Student: The target is a cyclophilin-like domain-containing protein from Weissella: MNVTMHLNLDSFEFELADSQVIDELVSKKKLKVTMLDHYGRLYEGDLAEAFSSDDLTTRDLVPGNLYYDIEDKRLVLPYELLKKMDKHYVHLAAAVDVEAFVAFLKQADQEIKLNCKL

The starting antibody Fv, numbered sequentially along each chain, is: VH: QVQLQQSGPRLVRPSQTLSLTCAISGDSITASFAFQSWIRQSPSRGLEWLGRTLVNLEIRNDYAVSVKSRITVNPDTSRNQFTLQLNSVTPEDTALYYCARLVFTYEGGSSIIKYYWGQGTLVTVSS VL: QSALTQPASVSGSPGQSITISCTGTSSDVGFRNYVNWYQQHPDKAPKVLLYEVSKRPSGVSSRFSGSKSGNTASLTISGLQAEDQADYHCSSYANKYSIVFGGGTKLTVL

Computed backbone of the complex, before any changes:
Amino acid sequence: MNVTMHLNLDSFEFELADSQVIDELVSKKKLKVTMLDHYGRLYEGDLAEAFSSDDLTTRDLVPGNLYYDIEDKRLVLPYELLKKMDKHYVHLAAAVDVEAFVAFLKQADQEIKLNCKL
Amino acid sequence: QVQLQQSGPRLVRPSQTLSLTCAISGDSITASFAFQSWIRQSPSRGLEWLGRTLVNLEIRNDYAVSVKSRITVNPDTSRNQFTLQLNSVTPEDTALYYCARLVFTYEGGSSIIKYYWGQGTLVTVSS
Amino acid sequence: QSALTQPASVSGSPGQSITISCTGTSSDVGFRNYVNWYQQHPDKAPKVLLYEVSKRPSGVSSRFSGSKSGNTASLTISGLQAEDQADYHCSSYANKYSIVFGGGTKLTVL
């Protein structure tokens, strides 16, 4: 299932993963999150509600993908390849145009606003 | 115990390249999400961040605007060390140079950062 | 010309509390909680006292505490001791990729 995610005034197409976290987010119908840069390697934003999950997790963050941080209950958008992270993440979605999306994140300001109608 | 040991020349002529090495013991440069950084200190400018590198799968470098055209930070994963190269030095580059390592980890239910500093190398740029 | 403003010097007597300020802009100190504090004794490398405004690394005394309001971060040292006499620096991330320092503060214990 593909969705359009709005990041500030730009939009990007994403392919949703098959996960319990995504199913819960879809049930909310809208996703609105303020995302803040984290040490120049990723954006993260707190969710209004925390989710529990039996989904498979990873410690590797691949640019162009959206993740849920299980330990800190945050959405995560990496724009660098980050391996062997000290936390566990559920993969939520992948950008259709990875190169364009990653370039946007690298050039964006310290704060971006994510809006998505699910 | 993690330690950072610096080496390199203490006198460099103007227009030459300043090169310093920082060796890491007690941890692998690739083992953690971590930044390897260079900072210098002078009486006139105080502490000044020069740049950093992240060594995971891909090497990424960030440099201070003031030195961006002249600086390179290089990891050497096989020797567990990283280097600073600063080209075309002038007497204004005379300073005490430090290497540092910032390690991100999750312990006891929270994210923490561990900081390590080298011993410092006083570099004089003079004719 | 440091990007962050600190007082050049502060002083206090043993047992007192003192506070050192670090003022920046909305793009650095005011942006997120990326303010660090460092203690530096003569001829020594800086030592991190606090990171992310108020977090203490293992082995740092609880006499050191930190806070932030708007574009100003503060380091407070309570129960001042003679060995606290040192230089104190602050730093913050700026513009995602850069780190900037304050000019430093010399603390004298009288």

Tutor: All structures and binding outcomes here are computed predictions, not measurements.

Student: What does heavy N56W do to the interaction?

Tutor: It is predicted to loosen it greatly. In CDR-H2, N56 only grazes target L81, L82 and K83. Tryptophan yields no reliable pose, perhaps because it is too bulky there.

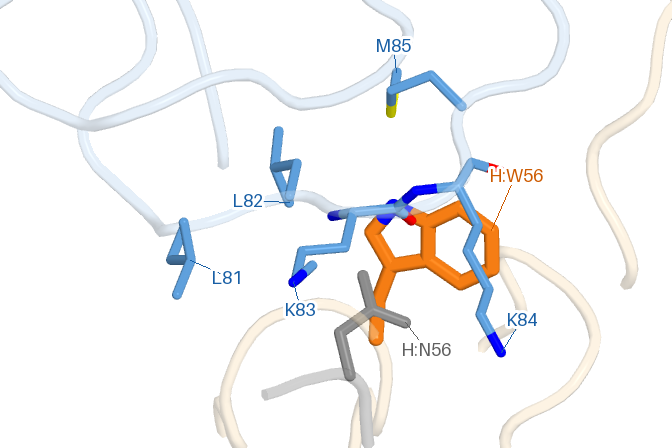
Heavy N56W is overlaid on the earlier pose, with the old side chain gray, the new one orange and target L81 to M85 blue. In every panel, a dashed line is a polar contact in that particular model; the text goes by what most predictions agree on, which may be fewer bonds.

Student: True or false: light R32K strengthens binding.

Tutor: False; predicted binding gets much weaker. This CDR-L1 arginine rests on target L36, hydrogen-bonds to the D37 backbone and forms a salt bridge with E44. Lysine keeps the charge but leaves the pose uncertain, suggesting that arginine's broad, multi-donor tip matters.

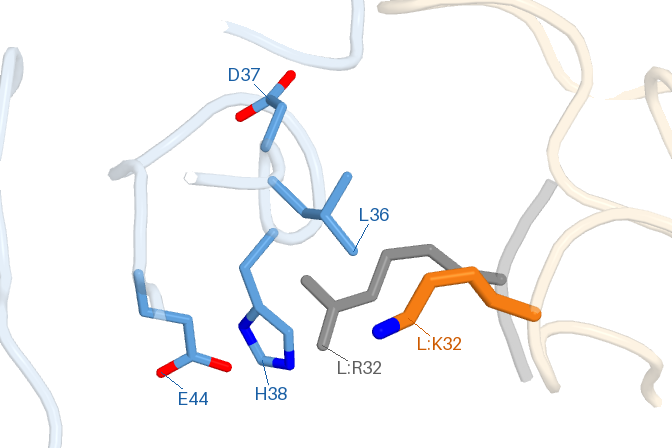
Light R32K is shown with target L36, D37 and E44.

Student: Is heavy Y106F an upgrade over the current lead?

Tutor: No, it's a large predicted downgrade. In CDR-H3, Y106 lies against target E71, D86 and K87 and bonds to D86 through its own backbone. Phenylalanine could in principle do the same, so these contacts don't explain why it finds no convincing pose.

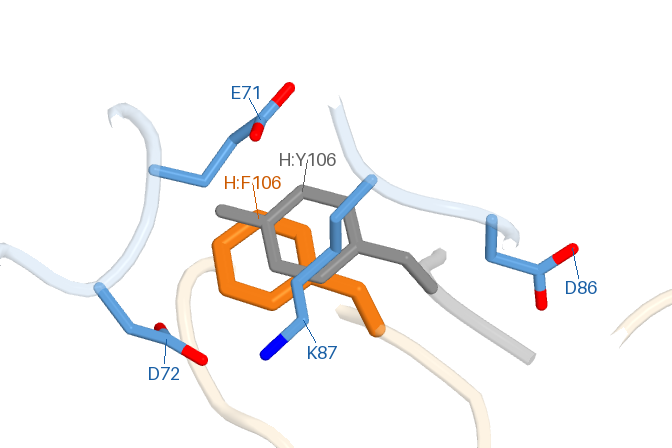
Heavy Y106F appears beside target E71, D86 and K87.

Student: What does light Y97E do?

Tutor: It sharply loosens the modelled interaction. The CDR-L3 tyrosine contacts target G40 and Y79 and hydrogen-bonds to the K106 backbone. Glutamate gives no dependable pose, possibly because a negative charge sits poorly near backbone carbonyls.

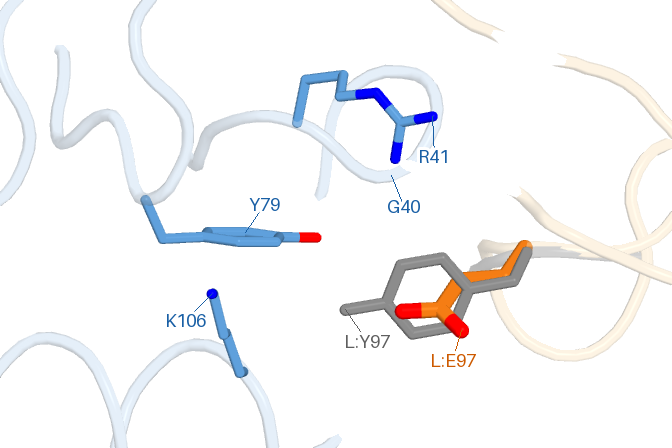
Light Y97E is overlaid on the earlier pose near target G40, Y79 and K106.

Student: True or false: heavy R60H improves binding.

Tutor: False; binding is expected to be far weaker. R60, in CDR-H2, forms a salt bridge with target E80. Histidine, shorter and mostly neutral, probably cannot replace it, and the pose becomes uncertain.

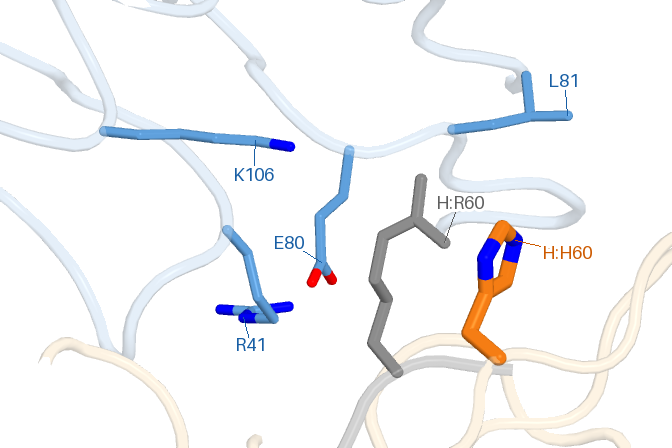
Heavy R60H is shown with target R41, E80 and L81.

Student: Is light Y97R an upgrade?

Tutor: No, it's a sideways move in the predictions. Arginine only brushes target G40, R41, Y79 and K106, so tyrosine's packing and hydrogen bond seem dispensable. The starting design remains the current lead.

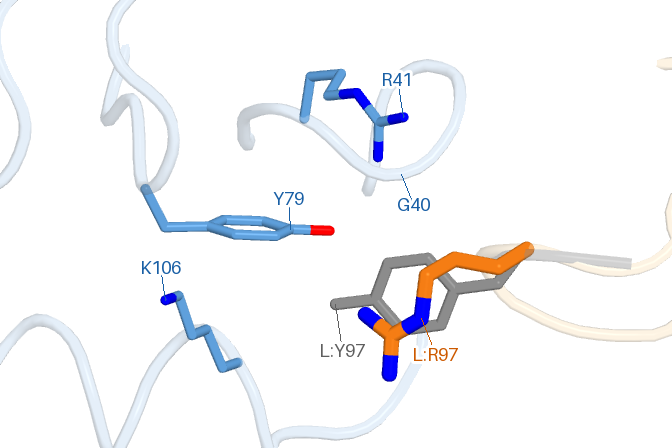
Light Y97R appears among target G40, R41, Y79 and K106.

Student: What does heavy L54Y do to the interaction?

Tutor: It loosens the predicted interaction and is dropped. L54, in CDR-H2, leans on target R41. The larger tyrosine may fit that space poorly, and it gives no reliable pose.

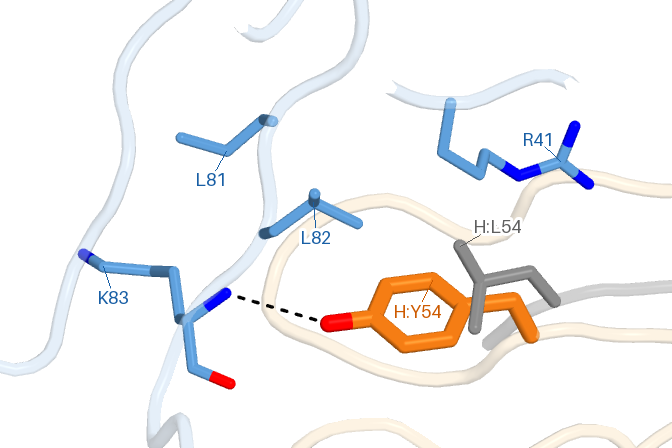
Heavy L54Y is shown with target R41, L81 and L82.

Student: True or false: light Y97K strengthens binding.

Tutor: True; predicted binding improves greatly, and this variant becomes the current lead. Lysine gives up tyrosine's contacts with target G40, Y79 and K106 and makes no lasting ones, while light Y93 gains a hydrogen bond to the target's G40 backbone. The site may prefer positive to negative charge, but arginine brings no gain, so charge alone cannot explain this.

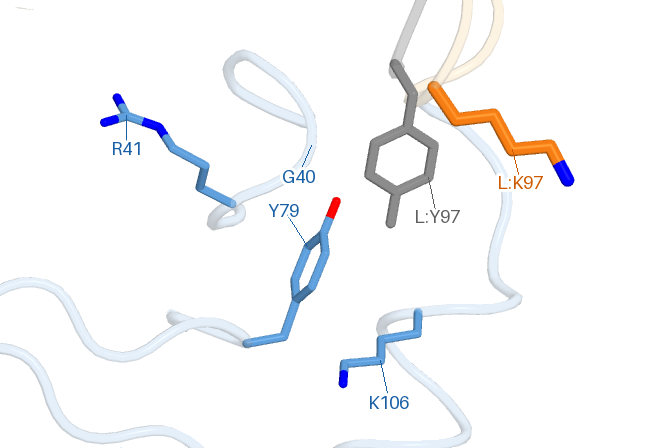
Light Y97K appears with target G40, Y79 and K106.

Student: Is heavy Y106R an upgrade over the current lead?

Tutor: No, it's a steep predicted downgrade. Tyrosine rests on target D86, whereas arginine forms a salt bridge with target E44 in a different pose. The new charge pair apparently cannot make up for the rearrangement.

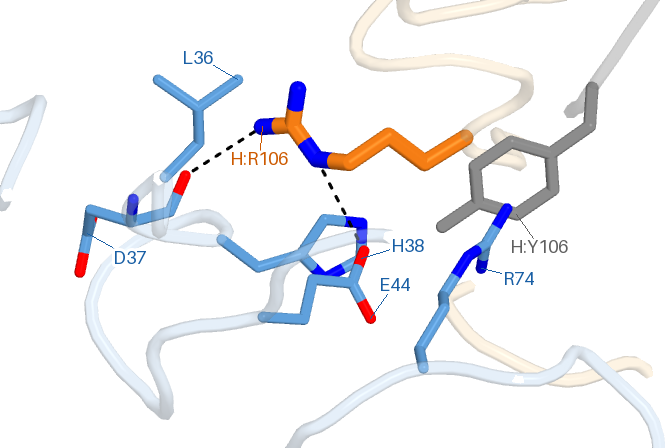
Heavy Y106R is shown near target E44 and R74, with the old binder overlaid on the new pose.

Student: What does light Y34V/N95Q do?

Tutor: It greatly loosens the computed interaction, leaving no trustworthy pose. Y34, in CDR-L1, hydrogen-bonds to target H38 and the D37 backbone and packs against Y39, while N95, in CDR-L3, only skims target Q110. Valine cannot make those bonds, though neither substitution is tested alone.

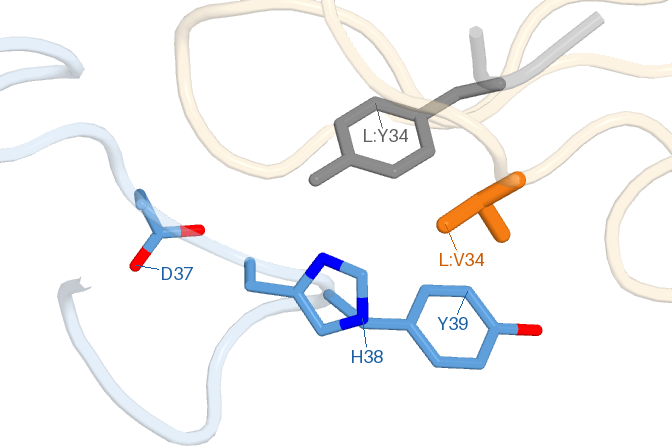
Light Y34V appears beside target D37, H38 and Y39.

Student: True or false: heavy L102E strengthens binding.

Tutor: True; predicted binding improves, and it joins light Y97K in the current lead. Neither residue at this CDR-H3 position touches the target consistently, and light Y93 loses its bond to target G40, so the contacts don't explain the gain.

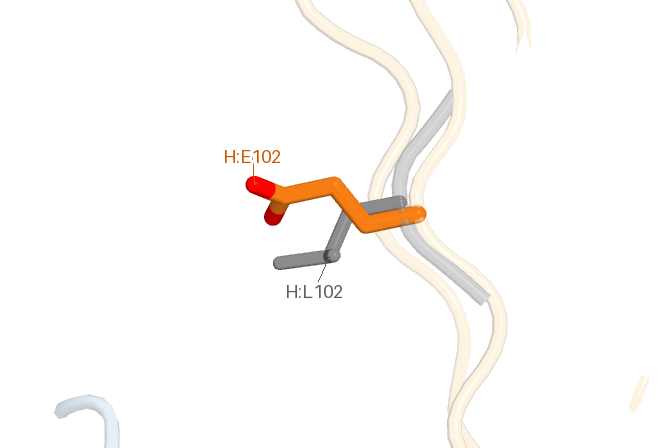
Heavy L102E is shown with the old binder overlaid on the new pose and no target residue close enough to draw.

Student: Is heavy T105N an upgrade?

Tutor: No, predicted binding stays about level, so it isn't kept. In CDR-H3, threonine grazes target D86, while asparagine hydrogen-bonds to its backbone. Other contacts shift too, including light K96 losing its packing with target Q110, so gains and losses may cancel.

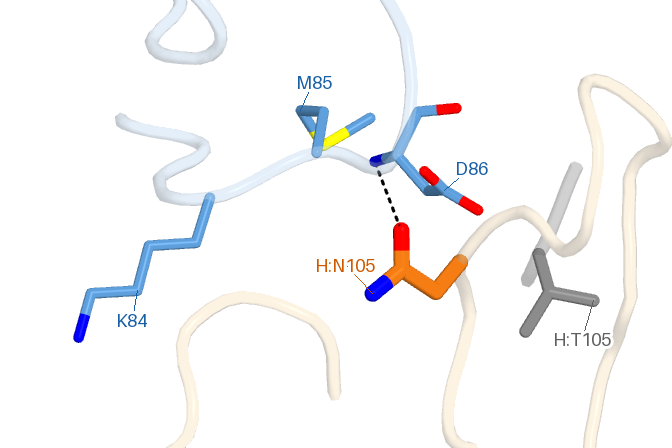
Heavy T105N appears with target K84, M85 and D86.

Student: What does light F31S do to the interaction?

Tutor: It is predicted to loosen it severely. The CDR-L1 phenylalanine lies on target L36 and Q110, whereas serine scarcely reaches Q110. Light R32 also loses its hold on target L36 and the D37 backbone, suggesting that the ring helps position its neighbor.

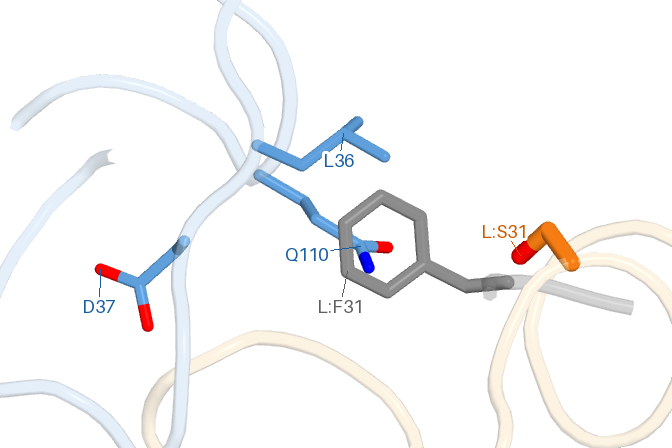
Light F31S is shown with target L36, D37 and Q110.

Student: True or false: heavy R52L/R60D strengthens binding.

Tutor: False; modelled binding gets far weaker, and the pose shifts. In CDR-H2, R52L removes a positive charge near target R41 but also a hydrogen bond to the Y39 backbone. R60D loses the salt bridge with target E80 and may repel it. Their effects can't be separated here.

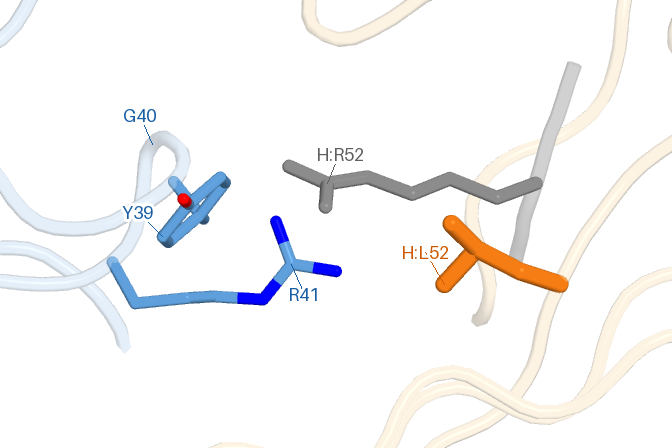
Heavy R52L appears beside target Y39, G40 and R41.

Student: Is light F31L/Y93M an upgrade?

Tutor: No, it's a large predicted downgrade. Methionine keeps Y93's contact with target Y39, while leucine keeps target Q110 but loses L36. Light R32 again loses its bond to target D37. The resemblance to F31S points toward position 31, though Y93M may contribute.

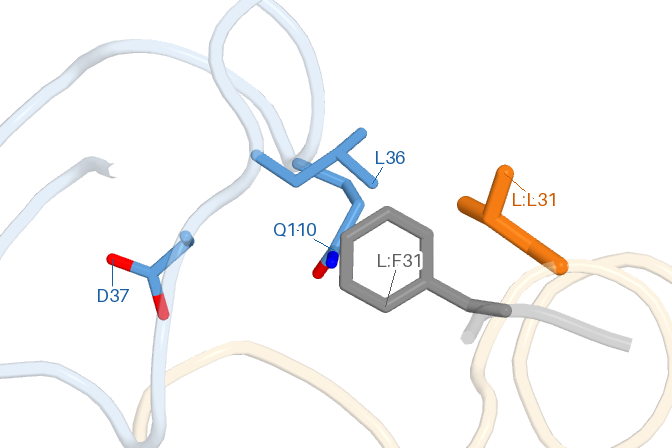
Light F31L is shown with target L36, D37 and Q110.

Student: What does heavy F35Y/S111E do?

Tutor: It tightens the predicted interaction and becomes the current lead. In CDR-H1, F35 packs against target Y39 and R41, whereas tyrosine, with its hydroxyl, bonds to the Y39 and G40 backbones. In CDR-H3, S111E trades a hydrogen bond to target D72 for a salt bridge with R41 and a bond from its own backbone to D86. Either substitution, or both, could supply the gain.

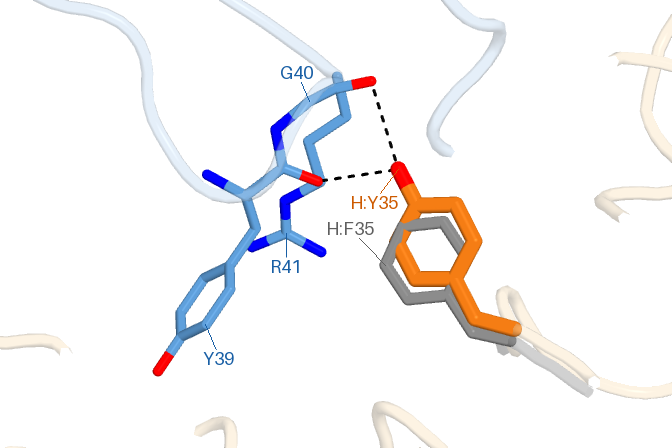
Heavy F35Y is shown near target Y39, G40 and R41, with the old binder overlaid on the new pose.

Student: Which variant ranks best overall?

Tutor: The one with heavy F35Y/L102E/S111E and light Y97K, predicted to bind far better than the start: VH: QVQLQQSGPRLVRPSQTLSLTCAISGDSITASFAYQSWIRQSPSRGLEWLGRTLVNLEIRNDYAVSVKSRITVNPDTSRNQFTLQLNSVTPEDTALYYCAREVFTYEGGSEIIKYYWGQGTLVTVSS VL: QSALTQPASVSGSPGQSITISCTGTSSDVGFRNYVNWYQQHPDKAPKVLLYEVSKRPSGVSSRFSGSKSGNTASLTISGLQAEDQADYHCSSYANKKSIVFGGGTKLTVL

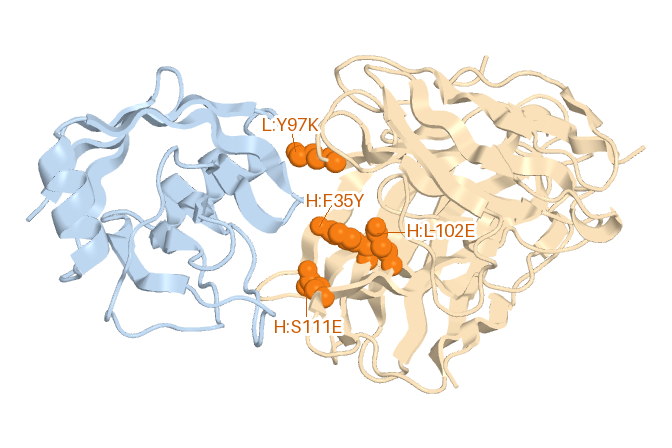
The final complex has the target pale blue, the binder pale orange and the side chains that differ from the start as orange spheres.

Student: What does this target want from a binder?

Tutor: The predictions favor surrounding target Y39 with aromatic and hydrophobic side chains, namely heavy F104 and I113 and light Y34 and Y93, while heavy Y35 bonds to the adjacent backbone. They also favor complementary charges: light R32 with target E44, heavy R60 with target E80 and heavy E111 with target R41.

Around that core, they prefer phenylalanine at light 31, against target L36 and Q110, and tyrosine at heavy 106, against target K84 to D86. Light K96 bonds to target Y43 and nearby backbone, though no variant tests it. Lysine at light 97 and glutamate at heavy 102 are favored without any steady contact.

The predictions argue against shrinking light F31, replacing light R32, heavy R60 or heavy Y106 even with similar residues, putting large aromatics at heavy 54 or 56, and placing glutamate at light 97.